The target is a bacterial cupin type-2 domain-containing protein.

Target sequence: MEPVNIENLKQFSKEGFRPNIIYMGTRFKIPLICMEDGQFIPPHPSAAGIFYVVEGTAEFTIVGEVKEVGAGSIVIASHGTERGIKAKGRLVVIAFHIT

Starting minibinder: DLVKKKKIAKLVKEAVKEVKKEKGLTDSELVYKAGVLFAKALDKNGIEVDLNDMDFITSAFAKNAGLPVSDKASVAVQKGMAAEMI

Computed backbone of the complex, before any changes:
């Protein structure tokens, strides 16, 4: 697989958050998540996840606690913990889910 | 390769057929739910996909669901496929 440049994959939808699947294997999965202002992903449990904020500002909700983070931030959610994301302005997040 | 594409096409067809058993779904709900089942089937069969497979995958979903190939359909498919990794 050739190197991926995230700048070429930033796509948004007015109907809600816009995932762009970079890779899905049995051991890990990589979505790029693009969100317009005010779009959100409700808190929910999932696999262990590493989130890197590529652009913009996010409100992450981790086990009911809200944390606002900007570009360059890493957020880690352990397997089975609830996590949610709300966009504060236009947001780009890359996620690495360990499965 | 043609073997991988045939496996993917079969799994898409099976996912869409399974979800069509449920009545009253909108087109977006149908492809979203089928995307969820398809992602699980990929894992079960040990099939890896990347961004280079996505045009084929989204076209297969549109064909089996009787929908035009569109950005809206592609978003719905990818939301379904990504449901358990967000």
């Amino acid at each position: 697989m050739e190197p991926v440049n995230i700048e070429n994959l930033k796509q948004f939808s007015k109907e809600g958050f816009r995932p762009n699947i970079i890779y899905m294997g049995t051991r890990f999965k990589i979505p790029l998540i693009c969100m317009e202002d005010g779009q959100f992903i409700p808190p929910h449990p999932s696999a262990a996840g590493i989130f890197y904020v590529v652009e913009g500002t996010a409100e992450f909700t981790i086990v009911g606690e809200v944390k606002e983070v900007g570009a360059g931030s890493i957020v880690i959610a352990s397997h089975g913990t609830e996590r949610g994301i709300k966009a504060k302005g236009r947001l780009v997040v890359i996620a690495f889910h360990i499965t | 390769d043609l073997v991988k594409k045939k496996k993917i096409a079969k799994l898409v067809k099976e996912a869409v057929k399974e979800v069509k058993k449920e009545k009253g779904l909108t087109d977006s709900e149908l492809v979203y739910k089928a995307g969820v089942l398809f992602a699980k089937a990929l894992d079960k069969n040990g099939i890896e996909v990347d961004l280079n497979d996505m045009d084929f995958i989204t076209s297969a979903f549109a064909k089996n669901a009787g929908l035009p190939v569109s950005d809206k359909a592609s978003v719905a498919v990818q939301k379904g496929m990504a449901a358990e990794m967000i």

Every structure and every effect on binding described here was computed, not measured.

The first variant of the binder was D71Q/Q78F/I86S. D71 had formed a salt bridge with target R18, Q78 had hydrogen-bonded to the backbone of target I21, and I86 had rested against target F17, I33 and I41. Predicted binding was much weaker. Q71 reached the target's F12 backbone, F78 lay against its R18 and P19, and S86 made only a backbone hydrogen bond to its S46. Losing the charge pair, the I21 bond and a hydrophobic anchor could each have contributed.

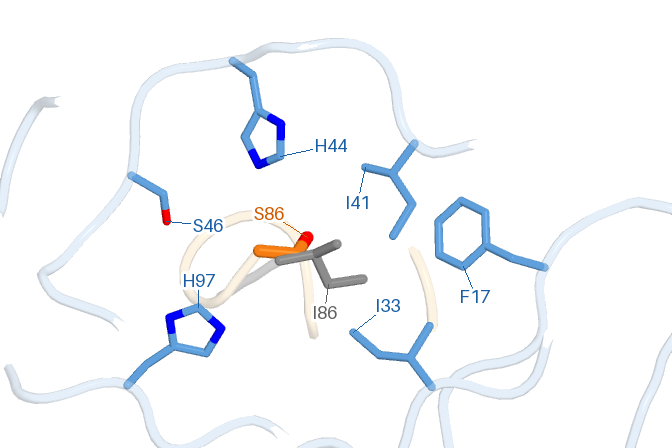
I86S near target F17, I33, I41 and S46, with the old side chain gray, the new one orange and target residues blue. These views use one predicted model apiece and draw its polar contacts as dashes; the text counts only contacts that most of the models share.

E84D shortened a binder residue whose backbone hydrogen-bonded to target S46. The prediction hardly moved, and the starting design remained the parent sequence. D84 kept the bond, as one might expect of a main-chain contact.

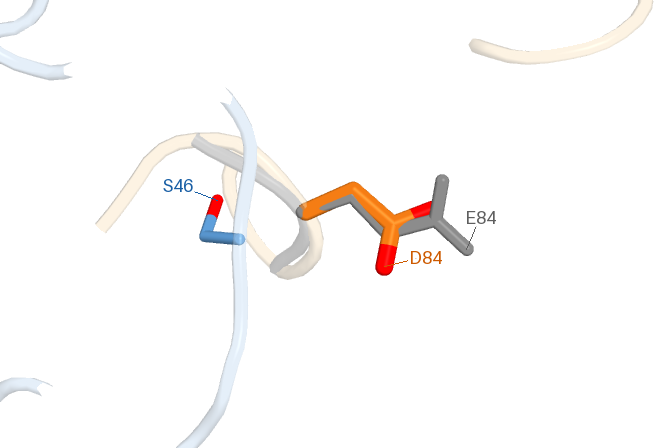
E84D beside target S46.

D71N/K72Y/M85F changed the partner of target R18, a lysine lying against target E15, and a methionine nestled among target I21, M24, K29, P31 and H97. The combination was predicted to be tolerated, but was not kept. N71 had no stable contact and Y72 only grazed E15, while F85 retained target M24, K29 and H97 and exchanged I21 and P31 for T99. The D71 salt bridge seemed dispensable here, although the phenylalanine might have offset its loss.

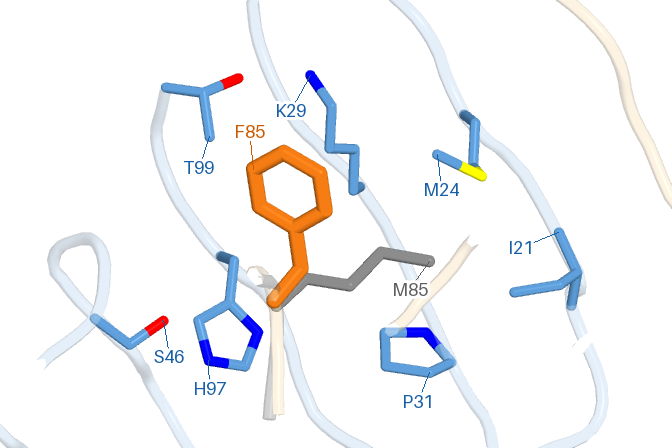
M85F among target I21, M24, K29, P31, H97 and T99.

In D43S/D50H, the first aspartate had paired with target K29 and the second had touched target M1 and Y23. This variant scored below the parent sequence and was dropped. H50 kept both neighbors, but S43 merely brushed target T26, and binder V49 and M81 lost packing on target M24 and I21, respectively. The missing salt bridge is a plausible cause, though it was not tested alone.

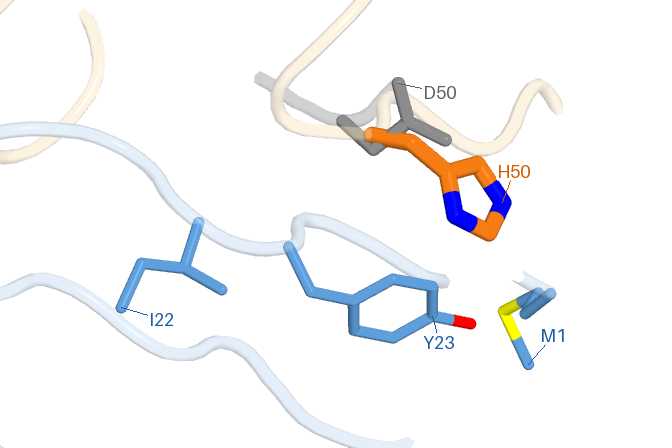
D50H next to target M1, I22 and Y23.

S28K/S70T/E84D combined two serines lacking stable target contacts with the glutamate whose backbone bonded to target S46. It came out level in the prediction, so the parent sequence stayed. K28 only skimmed target E15, T70 found no partner, and D84 again held the backbone bond.

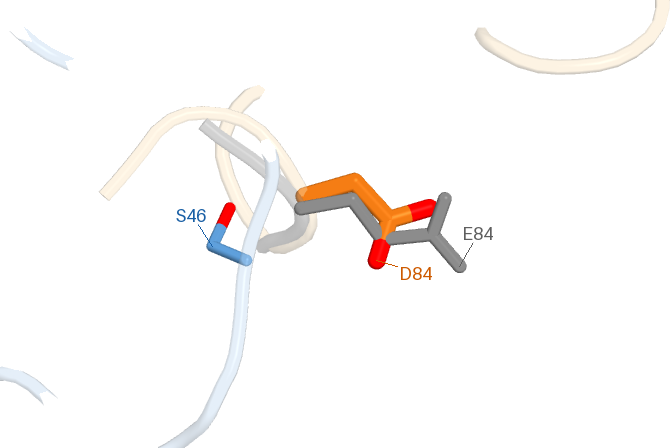
E84D, as part of S28K/S70T/E84D, with target S46.

L51K replaced a leucine that touched target V4 and I22 and shared a backbone-to-backbone hydrogen bond with I22. Predicted binding was essentially unchanged, and the substitution was not adopted. K51 preserved that bond and lay against target V4 and L9. The hydrocarbon stem of lysine can probably stand in for leucine here.

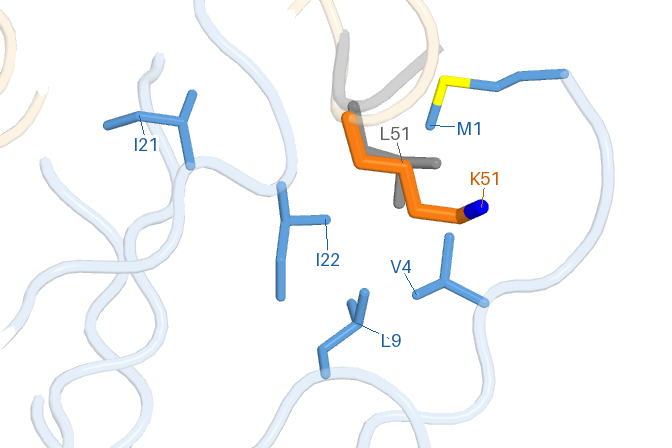
L51K near target V4, L9 and I22.

K79F/I86V altered the lysine lying on target F17 and P19 and the terminal isoleucine touching target F17, I33 and I41. The pair was predicted to be severely damaging and was discarded. Both new residues kept the same partners, so the contacts do not explain the drop. Valine may fill its hydrophobic site less well, or phenylalanine may suit position 79 poorly.

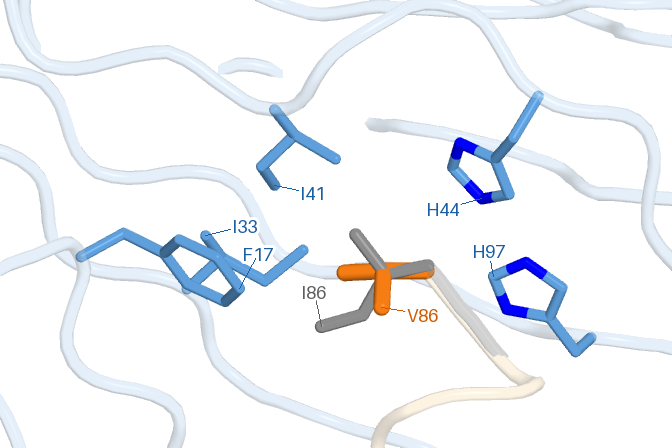
I86V among target F17, I33, I41 and H44.

Next came L51I/S74D/E84I. L51 had touched target V4 and I22, S74 had only just reached target R18, and E84 had made the backbone bond to target S46. The variant scored above the parent sequence and replaced it. D74 formed a salt bridge with R18, I51 met target L9 while retaining the I22 backbone bond, and I84 gave up S46 for faint contacts with target M24, K29 and H97. Binder A39 and L42 also settled against M24. The added charge pair is an appealing explanation, but no variant isolated it.

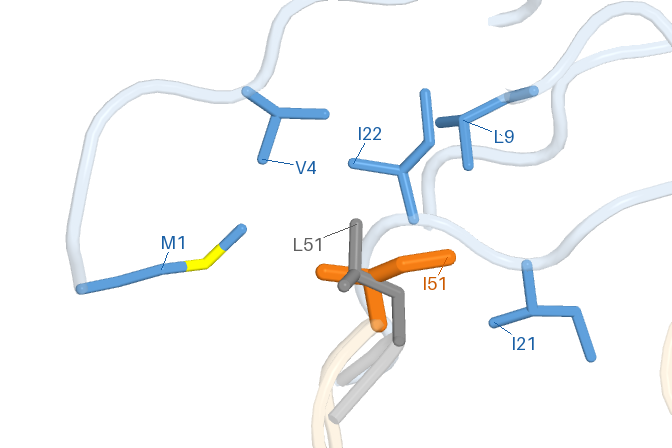
L51I with target V4, L9 and I22.

A39K/D43V changed the alanine now resting on target M24 and the aspartate paired with target K29. The variant fell far behind in the prediction and was rejected. No reliable bound arrangement emerged, so new contacts could not be assigned. A long cationic side chain may have crowded M24 just as K29 lost its acidic partner.

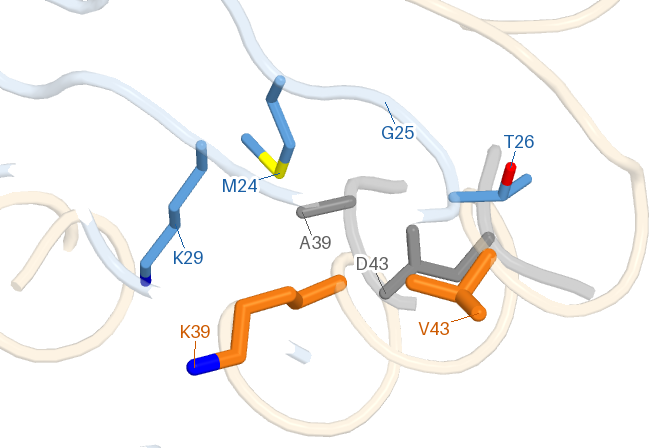
A39K/D43V near target M24, G25, T26 and K29.

K79R, on its own, exchanged the lysine on target F17 and P19 for another basic residue. It scored about even with the parent sequence and was not retained. R79 kept that packing and added hydrogen bonds to target S13 and the backbone of target G16 and F17. These may have done little more than replace bonds to water.

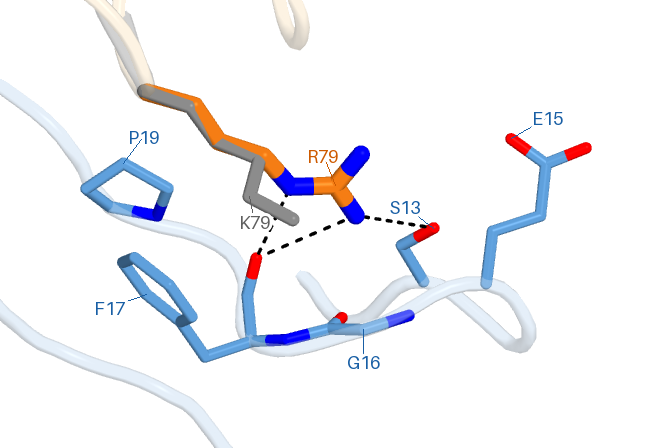
K79R beside target S13, G16, F17 and P19.

I51V/D71Q/K79P changed residues that touched target L9, paired with target R18, and lay on target F17 and P19, respectively. It was expected to hurt binding badly, and the parent sequence stood. V51 touched L9 and target I22, Q71 had no lasting partner, and P79 kept only F17. Binder D74 and V75 also lost hold of R18. Proline cannot donate a backbone hydrogen bond and may have distorted the fourth helix, although the other substitutions could share the blame.

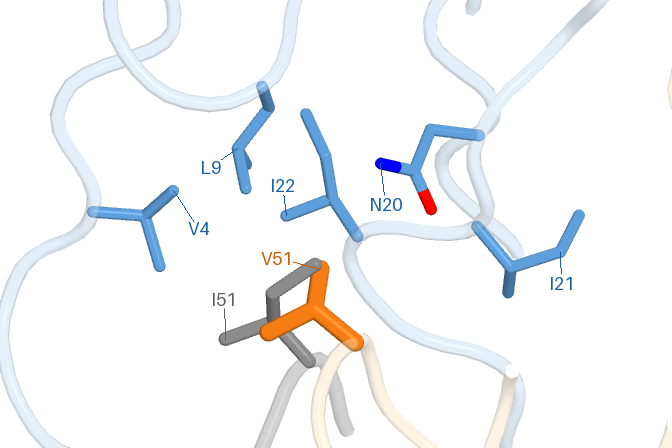
I51V near target V4, L9 and I22.

In L42N/D43E, the leucine had lain on target M24 and the aspartate had paired with target K29. Predicted binding was weaker, so neither substitution was kept. E43 maintained the salt bridge and N42 still touched M24, but binder A39 no longer did. A polar amide is probably a poorer neighbor for methionine than leucine is, and the longer acid may also have shifted the fit.

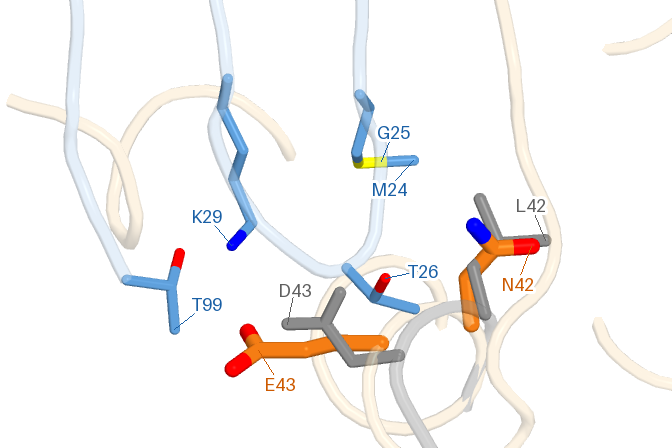
L42N/D43E facing target M24 and K29.

V75A trimmed a valine that sat against target R18. It was predicted to be advantageous and entered the parent sequence. A75 still touched R18 and no new contacts appeared, so the reason is uncertain. Alanine favors helices more than branched valine does, and it may also leave the arginine more room.

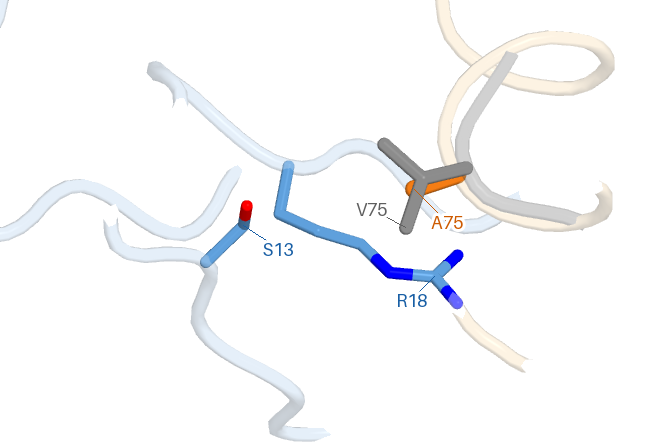
V75A with target S13 and R18.

Y32E/K79R paired a tyrosine that had no stable target contact with the lysine on target F17 and P19. The variant came out ahead in the prediction, and both substitutions were carried forward. E32 made no lasting contact either, while R79 kept the packing and hydrogen-bonded to the F17 backbone. Binder K72 gained contact with target E15, and binder I86 with target F51. Since K79R alone had been neutral in an earlier parent sequence, the gain could reflect an indirect effect of Y32E, the new background, or the combination.

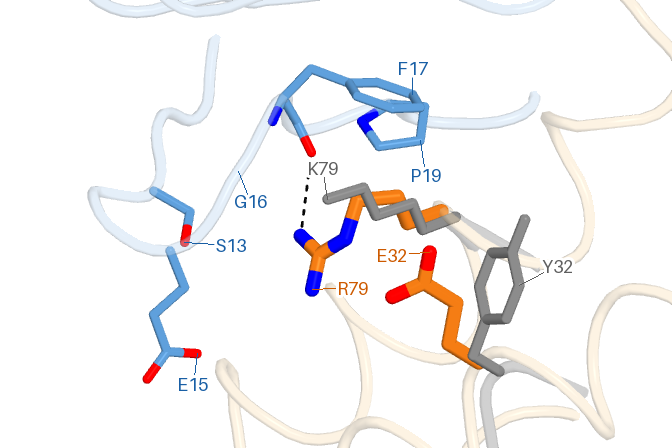
Y32E/K79R, with target S13, E15, G16, F17 and P19.

L42I/I86W changed the leucine on target M24 and the isoleucine surrounded by target F17, I33, I41, H44 and F51. It scored below the parent sequence and was set aside. I42 still touched M24. W86 lost F51 and moved its backbone bonding from target R83 to H44 and S46, while binder M85 lost its packing on target H97. Tryptophan may be too bulky to seat properly, though a cost from branching at position 42 cannot be excluded.

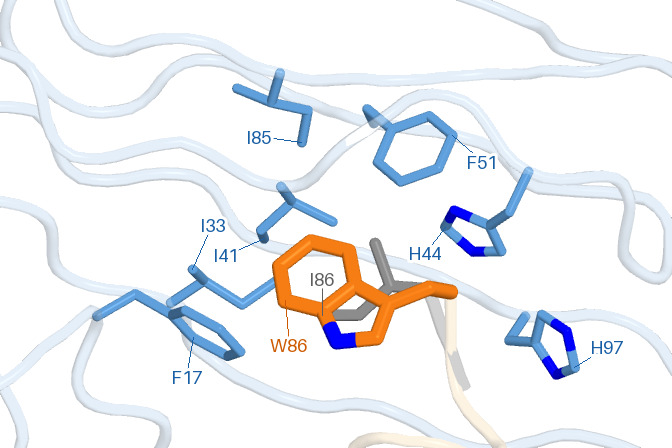
I86W among target F17, I33, I41, H44 and F51.

L42Q/V49P replaced two residues touching target M24, with V49 also bonded to it backbone to backbone. Predicted binding was far weaker, and the parent sequence was kept. The model found no trustworthy placement for the binder. Proline lacks an amide hydrogen and restricts the main chain, so it may have broken the backbone pairing, while glutamine put a polar group beside the methionine.

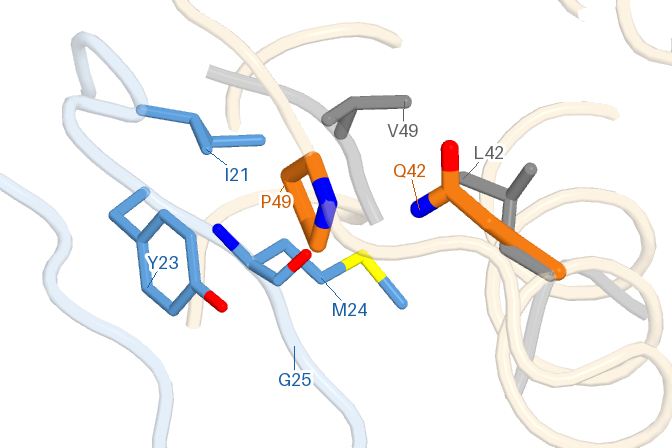
L42Q/V49P laid onto the earlier design's pose, near target I21, Y23, M24 and G25.

The best design overall carried Y32E/L51I/S74D/V75A/K79R/E84I. It scored far above the starting design, and its interface was predicted with confidence.

Final sequence: DLVKKKKIAKLVKEAVKEVKKEKGLTDSELVEKAGVLFAKALDKNGIEVDINDMDFITSAFAKNAGLPVSDKADAAVQRGMAAIMI

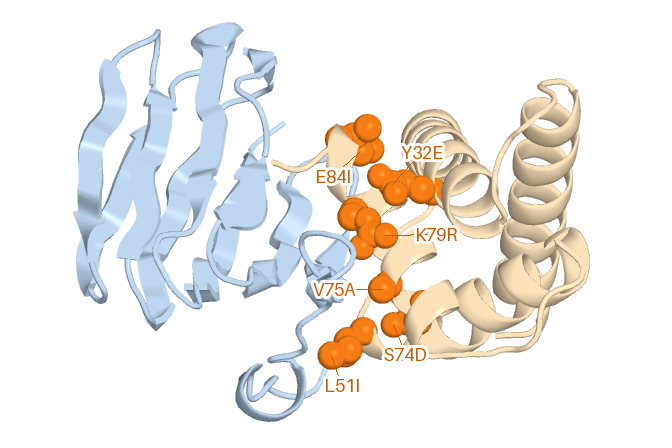
The whole final complex, with the target pale blue, the binder pale orange and the side chains that differ from the start as orange spheres.

Against this target, the predictions favor a binder whose main chain pairs with target M24 and I22 through positions 49 and 51, with some side-chain freedom at 51. They favor nonpolar residues around target M24, namely A39, L42 and V49, and a large hydrophobic residue at 85 reaching toward target H97. At 86, isoleucine suited the site formed by target F17, I33, I41 and F51. Variants with smaller or larger residues there all fell behind, though always alongside other substitutions.

The preferred polar pattern is aspartate at 43 for target K29, acids at 74 and probably 71 for target R18, and glutamine at 78 for the target's I21 backbone. Lysine or arginine suits 79, over target F17 and P19. Alanine at 75, beside R18, was the only substitution shown to improve the prediction by itself. On the evidence of combined variants, the things to avoid are proline at 49 or 79, polar or charged side chains at 39 or 42, and leaving target K29 without an acidic partner.